# Nanobody substitutions against a Dietzia TfoX N-terminal domain-containing protein

The starting design is a 116-residue nanobody (VHH) that sits against strands and loops of a TfoX N-terminal domain-containing protein from Dietzia. All structures and binding effects here are predicted by computation; none has been measured experimentally.

Target: MAGDEALKAASRALAVSLPEDLLPVDIRTRAMFGGYMVYATVLDAPDEDFVSNPDRERGVAVINDGHLFLKQKSELDDRVGEIAELAPMYPGGANMWRVDAAHLDPVSDVLRELIVDMWRIEPKKKPRKPRTPRKPREK

Starting design: EVKLVESGGGLVQPGGSLRLSCAASGSTISSFFIGWYRQTPGKQRDLVADISINGKTNYGDSVKGRFTISRDNTKNTVYLQMNSLKPEDTAVYYCYGFLDIDDSYWGQGTQVTVSS

Folding the sequences together gives this model.
């Protein structure tokens, strides 16, 4: 009970700091299930990396219990394993990469690079149907 | 292929009650963490309530004690019971389903209007 509120506060603190710490990666967080979903956009990436996603925003991580969790991806697991340990976000859940605290205060260059690479690897092999246009960006 | 469809929105007087439903198709809801969010003009989507696969619930501060989220896996549906409604509860309410980072879904939204 007291620990639960402390863990929520730790998660909130991380959610507040990540957008600044991960610049120039554009980070948006959204509260969910006592933690936060973390979305990233890499604005300067070539269009060919995002042929089927005109918004370029992708979920890349979850914050829970004061920890940052990344999904396992075979392309990155060897590198992520150097800065994280496998753990579930909740009892009985699938293992994810729980990032070591040393890479979060402040966010390390290695973590930032991995977030970009995690964002780049999102499923883009499947053909995608045309989408409703979104509002133009200022640029 | 997974779709979440909200229903139950509408016009209601202050102090009234309303029950929103979020029905899933294309997958069983039992594997999903499910949440309700709301959005008012000029503001971002705010968490209203969510429920884990194990039934653990969280509520936004402004709705605690008035709203109750529940899950009925046999009907593949999550409900939001909204009691003691206030004008500031007026918003579009969205259902959100989370399985993992790469597998999450939003509904199209349902309007709730609390007005005399």
């Amino acid at each position: 009970m007291a620990g639960d509120e402390a863990l929520k506060a730790a998660s909130r603190a991380l959610a507040v700091s990540l957008p600044e710490d991960l610049l120039p990666v554009d980070i948006r967080t959204r509260a969910m299930f006592g933690g936060y979903m973390v979305y990233a956009t890499v604005l300067d990436a070539p269009d060919e990396d995002f042929v089927s996603n005109p918004d370029r925003e992708r979920g890349v991580a979850v914050i829970n219990d004061g920890h940052l969790f990344l999904k396992q991806k075979s392309e990155l697991d060897d590198r992520v394993g150097e800065i994280a340990e496998l753990a579930p976000m909740y009892p009985g859940g699938a293992n994810m990469w729980r990032v070591d605290a040393a890479h979060l205060d402040p966010v390390s260059d290695v973590l930032r690079e991995l977030i970009v690479d995690m964002w780049r690897i999102e499923p883009k092999k499947k053909p995608r149907k045309p989408r409703t246009p979104r509002k133009p960006r200022e640029k | 292929e997974v779709k979440l469809v909200e229903s139950g929105g509408g016009l209601v007087q202050p102090g009234g009650s309303l029950r929103l439903s979020c029905a899933a198709s294309g997958s069983t809801i039992s594997s999903f963490f499910i949440g309700w969010y709301r959005q008012t003009p000029g503001k971002q989507r705010d968490l209203v309530a969510d429920i884990s696969i194990n039934g653990k619930t969280n509520y936004g501060d402004s709705v605690k004690g008035r709203f109750t989220i529940s899950r009925d896996n046999t009907k593949n549906t999550v409900y939001l019971q909204m009691n003691s409604l206030k004008p500031e509860d007026t918003a579009v309410y969205y259902c959100y389903g989370f399985l993992d980072i790469d597998d999450s879904y939003w509904g199209q939204g349902t309007q709730v209007t609390v007005s005399s």

Numbering runs sequentially along each chain and follows no antibody scheme.

The binder's CDR3 lies across the target's strands, with Phe98 and Ile101 on nonpolar side chains and Asp100 and Asp102 beside lysines. Binder Tyr37, Tyr96 and Trp106 gather around target Arg30, while CDR1 and CDR2 meet target Phe33 and Tyr90.

Every substitution is in the binder. Each mutant is compared with the parent sequence, meaning the best design up to that point.

## Tyr96Glu + Ile101Gln

Tyr96 hydrogen-bonds to target Arg30 and lies against Met32 and Phe33. Ile101 rests on the target's Met37, Met96 and Gly59 to Val62. The mutant ranks far lower and is dropped. No reliable pose emerges, probably because polar groups suit these largely nonpolar surfaces poorly.

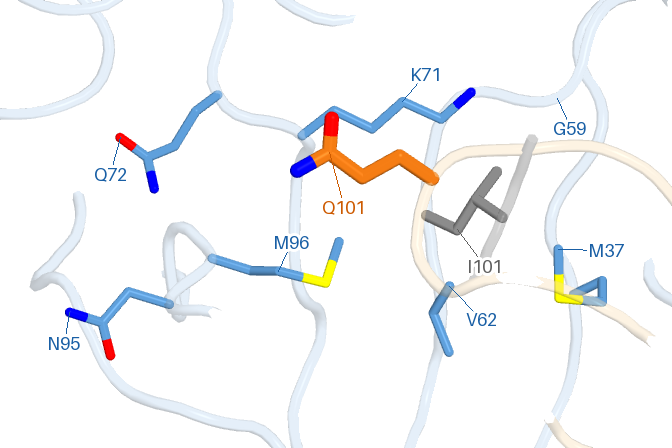
Ile101Gln near target Met37, Val62 and Met96, with the old side chain gray, the new one orange and target residues blue. Dashes in these pictures mark polar contacts in a single prediction; the text goes by what most predictions agree on, which may be fewer bonds.

## Phe33Glu + Asp102Tyr

Binder Phe33 touches target Phe33 and Tyr90, and Asp102 forms salt bridges with target Lys71 and Lys73. This pair ranks lower, so the parent sequence stays.

Glu33 keeps only the contact with target Phe33. Tyr102 lies against both lysines and hydrogen-bonds to Lys73, and binder Gln44 now reaches target Arg28. These contacts may not make up for the lost charge pairing.

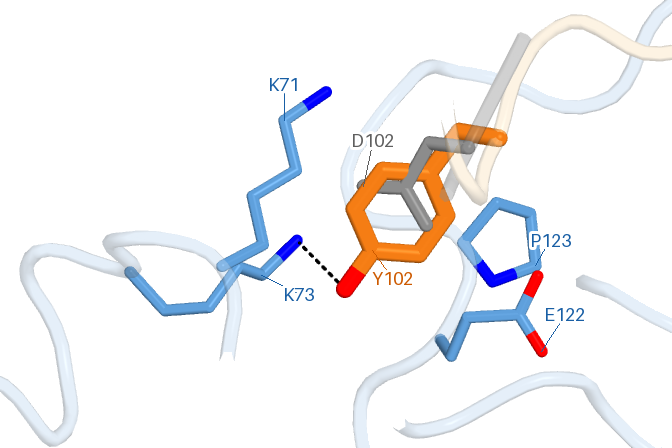
Asp102Tyr with target Lys71, Lys73, Glu122 and Pro123.

## Asn54Asp + Ser104Glu

Neither Asn54 in CDR2 nor Ser104 in CDR3 makes lasting contact with the target. The mutant ranks higher and becomes the parent sequence.

Glu104 forms a salt bridge with target Arg30, hydrogen-bonds to Tyr39 and packs against Met37 and Tyr39, while Asp54 remains unengaged. The pose shifts, and binder Lys56 loses its salt bridge to target Asp4. Glutamate's reach and charge probably explain the gain, though neither substitution is tested alone.

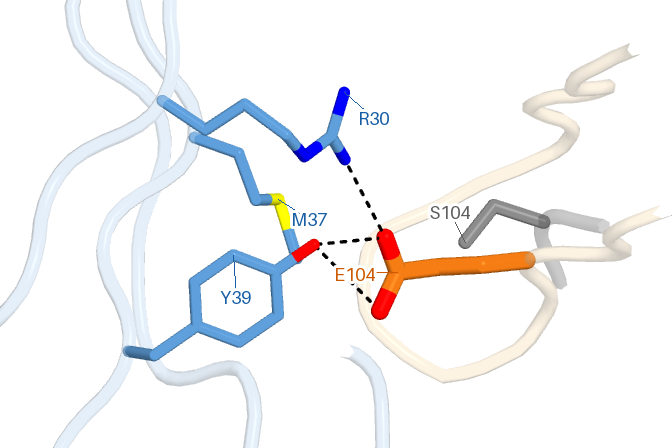
Ser104Glu with target Arg30, Met37 and Tyr39.

## Gly35Glu + Asp102Asn

Gly35 only grazes target Phe33. Asp102 pairs with target Lys71 and Lys73 and now also touches Pro123. Together the substitutions rank far lower, and neither is kept.

The model settles on no dependable pose. Asparagine preserves aspartate's shape but removes its charge, and glutamate may not fit where there was only a glycine.

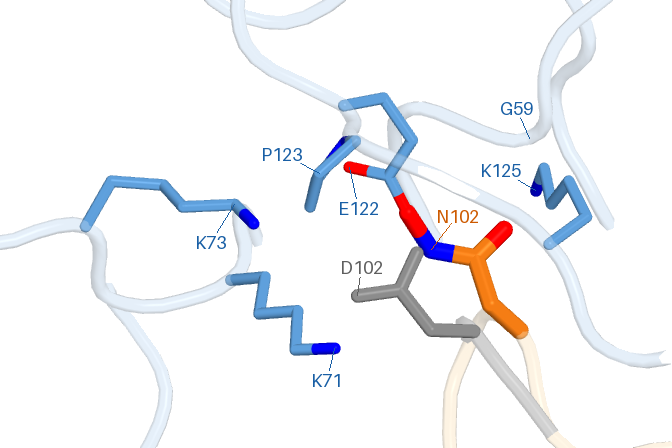
Asp102Asn with target Lys71, Lys73 and Pro123.

## Gly35Gln + Ile53Phe

Gly35 lies at the edge of target Phe33, and Ile53 rests against target Tyr90. The parent sequence stands, as this mutant ranks far lower.

Its placement is uncertain. Both long side chains tried at position 35 accompany large drops, which suggests limited room there, although the bulkier Phe53 could also be responsible.

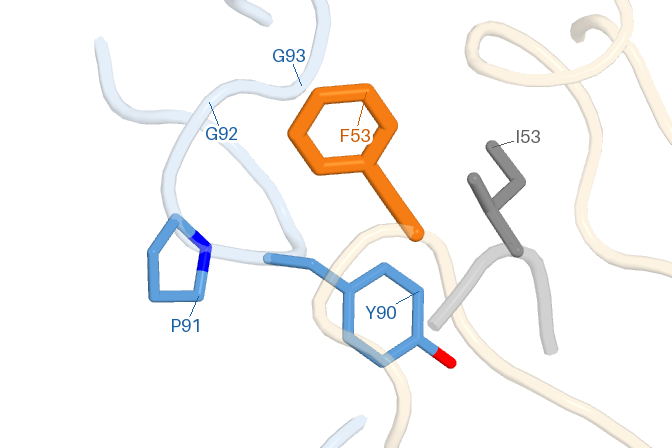
Ile53Phe beside the target loop from Tyr90 to Gly93.

## Phe98Ile + Asp100Ser

Phe98 nestles among target Met32, Phe33, Met37 and Val62, while Asp100 forms a salt bridge with target Lys71. The result ranks far lower and is set aside.

No convincing complex is predicted. Isoleucine is still hydrophobic but may not fill the space of a flat ring, and serine cannot balance the lysine's charge.

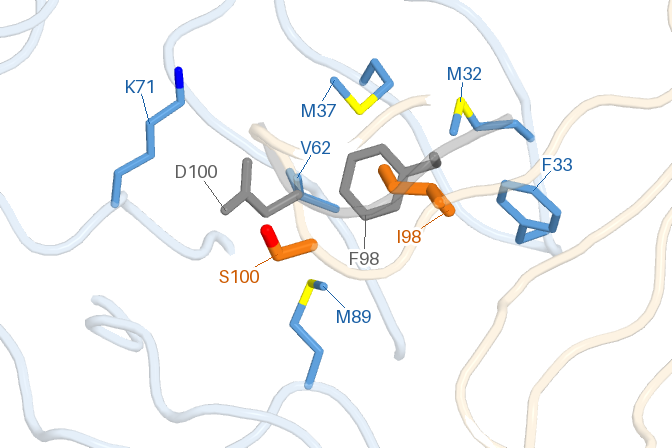
Phe98Ile + Asp100Ser with target Met32, Phe33, Met37, Val62 and Lys71.

## Ile101Val + Asp102Lys

Ile101's patch on the target now includes Leu70 and Lys71, and Asp102 bridges target Lys71 and Lys73. Ranking far lower, the mutant is discarded.

It yields no trustworthy pose. A positive charge facing the lysines is a likely cause, and the shorter valine may also leave the patch underfilled.

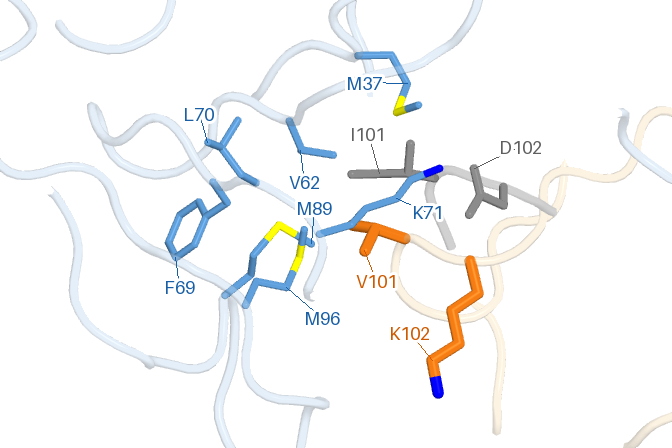
Ile101Val + Asp102Lys with target Met37, Val62, Leu70, Lys71 and Met96.

## Phe33His + Asp50His

Binder Phe33 contacts target Phe33 and Tyr90. Asp50 lies against target Phe33 and hydrogen-bonds to its backbone. This combination ranks far lower, leaving the parent sequence unchanged.

His33 retains both aromatic neighbors, but His50 lacks the backbone bond. Packing also disappears between binder Tyr37 and target Arg30, and between binder Glu104 and target Met37. Losing that bond may loosen the wider interface.

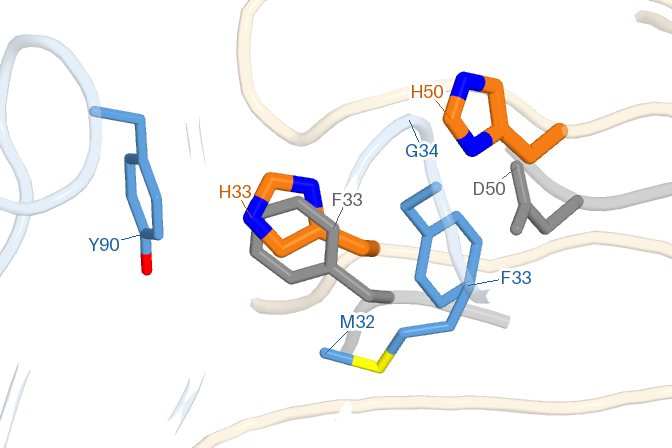
Phe33His + Asp50His with target Met32, Phe33, Gly34 and Tyr90.

## Asp100Ser + Ile101Leu

Asp100 pairs with target Lys71, and Ile101 covers the neighboring nonpolar patch. The mutant ranks lower and is not carried forward.

Ser100 has no stable contact, and Leu101 misses target Gly59, Val60 and Leu70. In the shifted pose, binder Asp102 approaches the like-charged target Glu122, and binder Glu104 comes off target Met37. Both the missing salt bridge and leucine's different branching plausibly contribute.

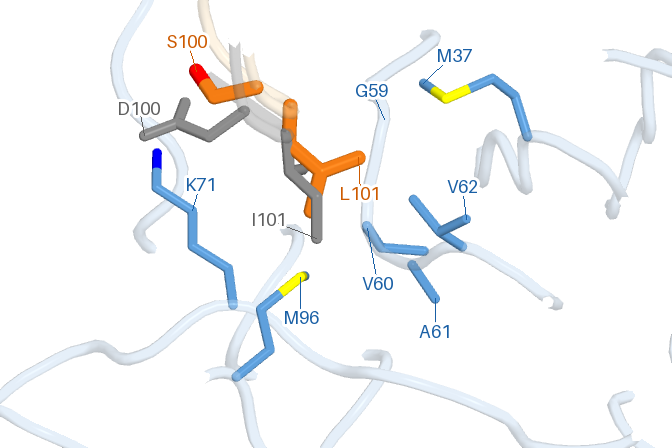
Asp100Ser + Ile101Leu with target Met37, Gly59, Val60, Val62 and Lys71.

## Phe33Pro + Ser52Lys

Binder Phe33 lies against target Phe33 and Tyr90, whereas Ser52 has no consistent partner. This mutant ranks higher and takes over as the parent sequence.

Pro33 and Lys52 both pack against target Phe33, and position 33 gives up Tyr90. Compact proline and lysine's hydrocarbon stem may enclose the ring better, and proline may stiffen CDR1. Their contributions cannot be separated.

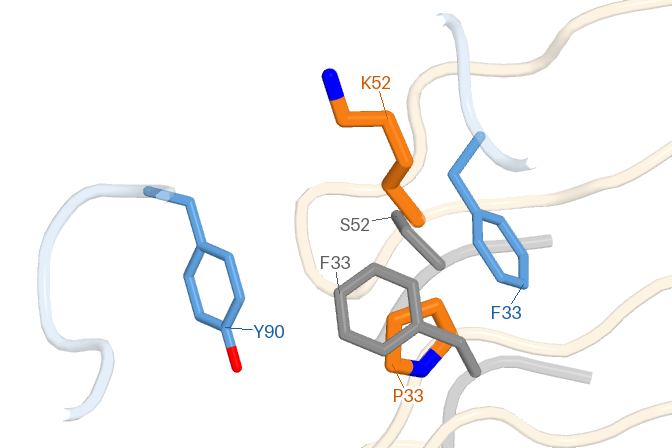
Phe33Pro + Ser52Lys with target Phe33 and Tyr90.

## Asp100Tyr + Asp103Tyr

Asp100 touches target Lys71 and forms a salt bridge with it, while Asp103 just brushes target Lys125. The pair ranks lower and is dropped.

Tyr100 hydrogen-bonds to the backbone of target Gln72 and touches Met96, and Tyr103 reaches target Pro127. The pose moves, and binder Ile101 loses target Leu70. The added aromatic contacts seem a poor trade for the salt bridge and the earlier fit.

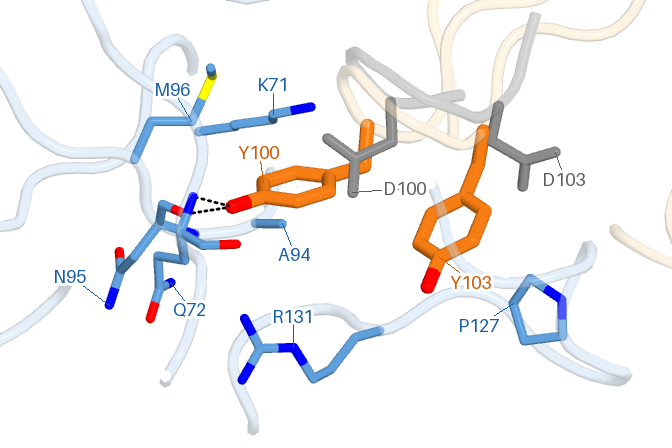
Asp100Tyr + Asp103Tyr with target Lys71, Gln72, Met96 and Pro127.

## Ile34Val + Asp103Asn

Ile34 makes only marginal contact with target Phe33, as does Asp103 with target Lys125. The mutant ranks higher, and both substitutions enter the parent sequence.

Val34 stays marginal, but Asn103 packs against target Lys125 and hydrogen-bonds to the backbone of Lys126. As the pose adjusts, binder Asp102 regains contact with target Pro123, while Asp100 stops packing on target Lys71 but keeps the salt bridge. The amide may help because it can donate a hydrogen bond, which charged aspartate cannot.

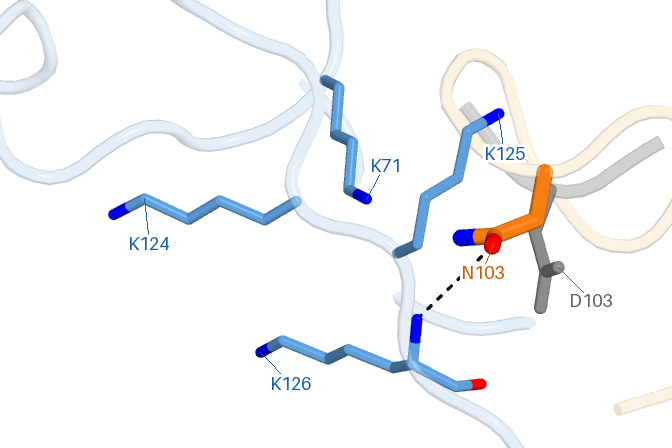
Asp103Asn with target Lys71 and Lys124 to Lys126.

## Asn103Gln + Glu104Tyr

Asn103 engages target Lys125 and Lys126, and Glu104 meets target Arg30, Met37 and Tyr39. With these substitutions the design ranks far lower, so the parent sequence is retained.

The prediction gives no firm pose. Tyrosine cannot form the salt bridge to Arg30, and glutamine may carry its amide too far for the backbone bond.

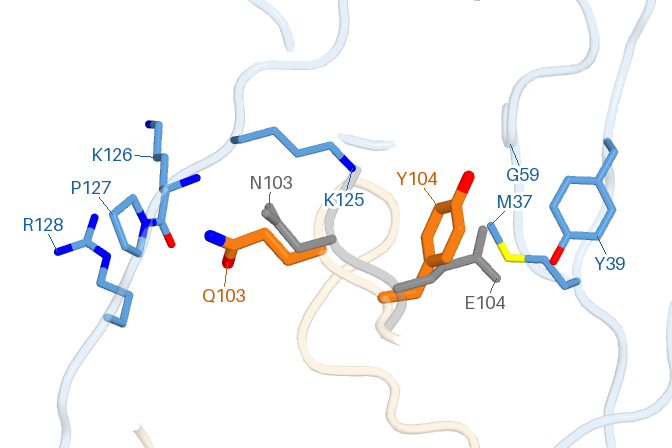
Asn103Gln + Glu104Tyr laid onto the parent sequence's pose, with target Met37, Tyr39, Lys125 and Lys126.

## Asp102Leu + Asn103Tyr

Asp102 pairs with target Lys71 and Lys73, touches Pro123 and makes a backbone hydrogen bond with Lys125. Asn103 holds the same target loop. The mutant ranks far lower and goes no further.

Leu102 merely rests against target Lys71. Tyr103 touches target Lys125 and Pro127 and bonds to the Lys125 backbone instead. Every replacement of Asp102 has accompanied a drop, suggesting that its charge matters.

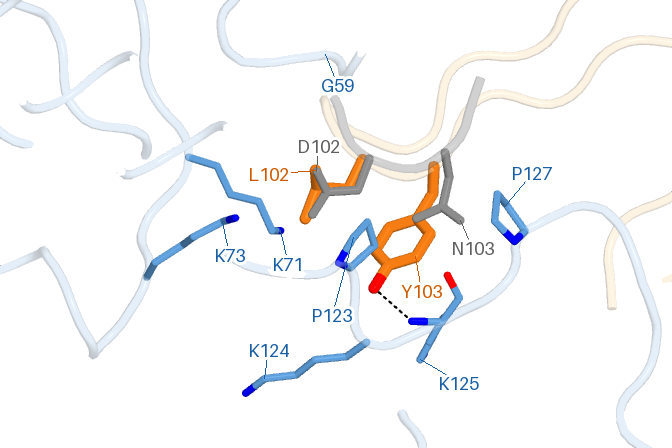
Asp102Leu + Asn103Tyr with target Lys71, Lys73, Lys125 and Pro127.

## Asn58Ser + Asn103Asp

Asn58 hydrogen-bonds to target Lys8, and Asn103 to the backbone of target Lys126. This mutant ranks lower, and both asparagines stay.

Ser58 loses Lys8 and only skims target Phe33 and Gly34. Asp103 makes no lasting contact, and binder Asp102 leaves target Pro123. Even beside lysines, an amide appears to suit position 103 better than an acid, though the lost Lys8 bond may share the blame.

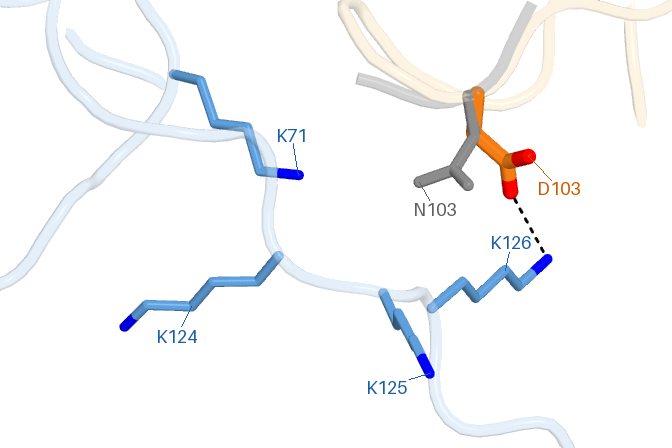
Asn103Asp with target Lys71 and Lys124 to Lys126.

## Pro33Arg + Ile51Leu

Pro33 sits against target Phe33, which Ile51 scarcely reaches. The substitutions rank far lower and are discarded.

No pose is predicted with confidence. Long, charged arginine may disturb the close fit around the ring, while the contacts say little about any effect of Leu51.

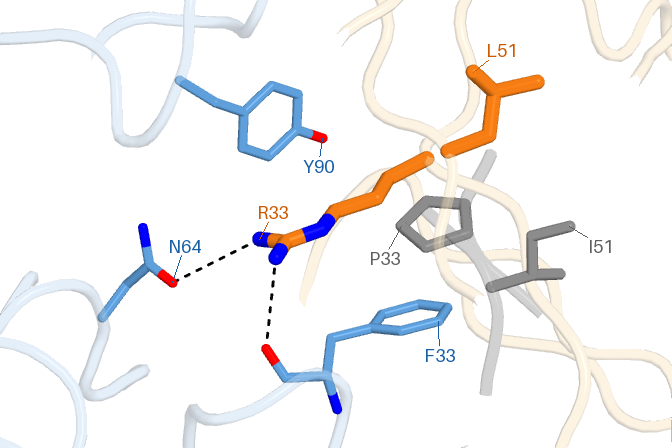
Pro33Arg + Ile51Leu with target Phe33, Asn64 and Tyr90.

## Asp50Gln + Phe98Glu

Asp50 bonds to the backbone of target Phe33, and Phe98 lies among target Met32, Phe33, Met37 and Val62. The mutant ranks far lower, and the parent sequence holds.

The binder finds no reliable placement. Burying glutamate among nonpolar side chains is probably costly, and the longer glutamine may miss the backbone bond.

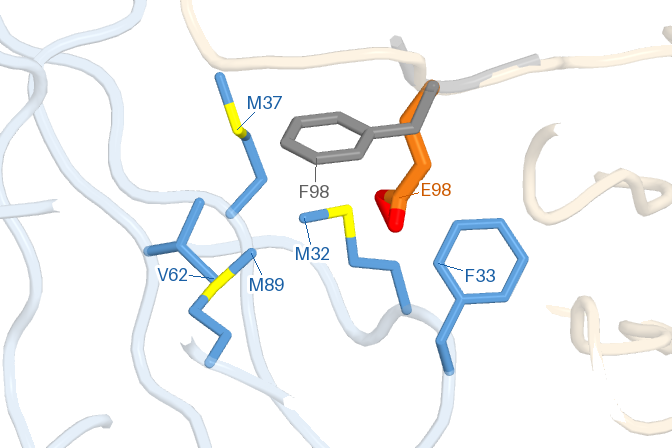
Phe98Glu laid onto the parent sequence's pose, with target Met32, Phe33, Met37 and Val62.

## The final design

The best design is the Ile34Val + Asp103Asn mutant, which carries Phe33Pro + Ile34Val + Ser52Lys + Asn54Asp + Asp103Asn + Ser104Glu relative to the start. It ranks far higher than the starting design, and its interface is predicted with confidence.

Final sequence: EVKLVESGGGLVQPGGSLRLSCAASGSTISSFPVGWYRQTPGKQRDLVADIKIDGKTNYGDSVKGRFTISRDNTKNTVYLQMNSLKPEDTAVYYCYGFLDIDNEYWGQGTQVTVSS

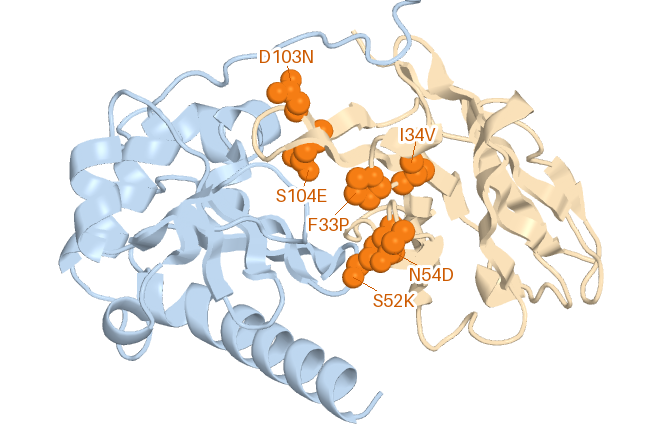
The whole final complex, with the target pale blue, the binder pale orange and side chains that differ from the start as orange spheres.

## What this target wants from a binder

The predictions favor a hydrophobic CDR3 center flanked by acids. Binder Phe98 and Ile101 cover the surface around target Met37 and Val62, and Tyr96 joins Tyr37 and Trp106 at target Arg30. Binder Asp100 pairs with target Lys71, Asp102 with Lys71 and Lys73, and Glu104 with Arg30. Binder position 103 does best with a short, neutral amide that reaches the target's Lys126 backbone.

Around target Phe33, the favored binder has compact Pro33, the stem of Lys52 and a backbone hydrogen bond from Asp50, with Gly35 nearby. Binder Asn58 adds a bond to target Lys8. Val34 and Asp54 in the binder have no evident interface role and may simply be passengers.

Because every substitution is tested in a pair, individual preferences remain inferences. The predictions argue against polar or reshaped side chains at binder positions 98 and 101, against removing the acids at 50, 100, 102 and 104, and against long side chains at 35. Tyrosines that add contacts in CDR3 do not lift any mutant that also gives up a salt bridge.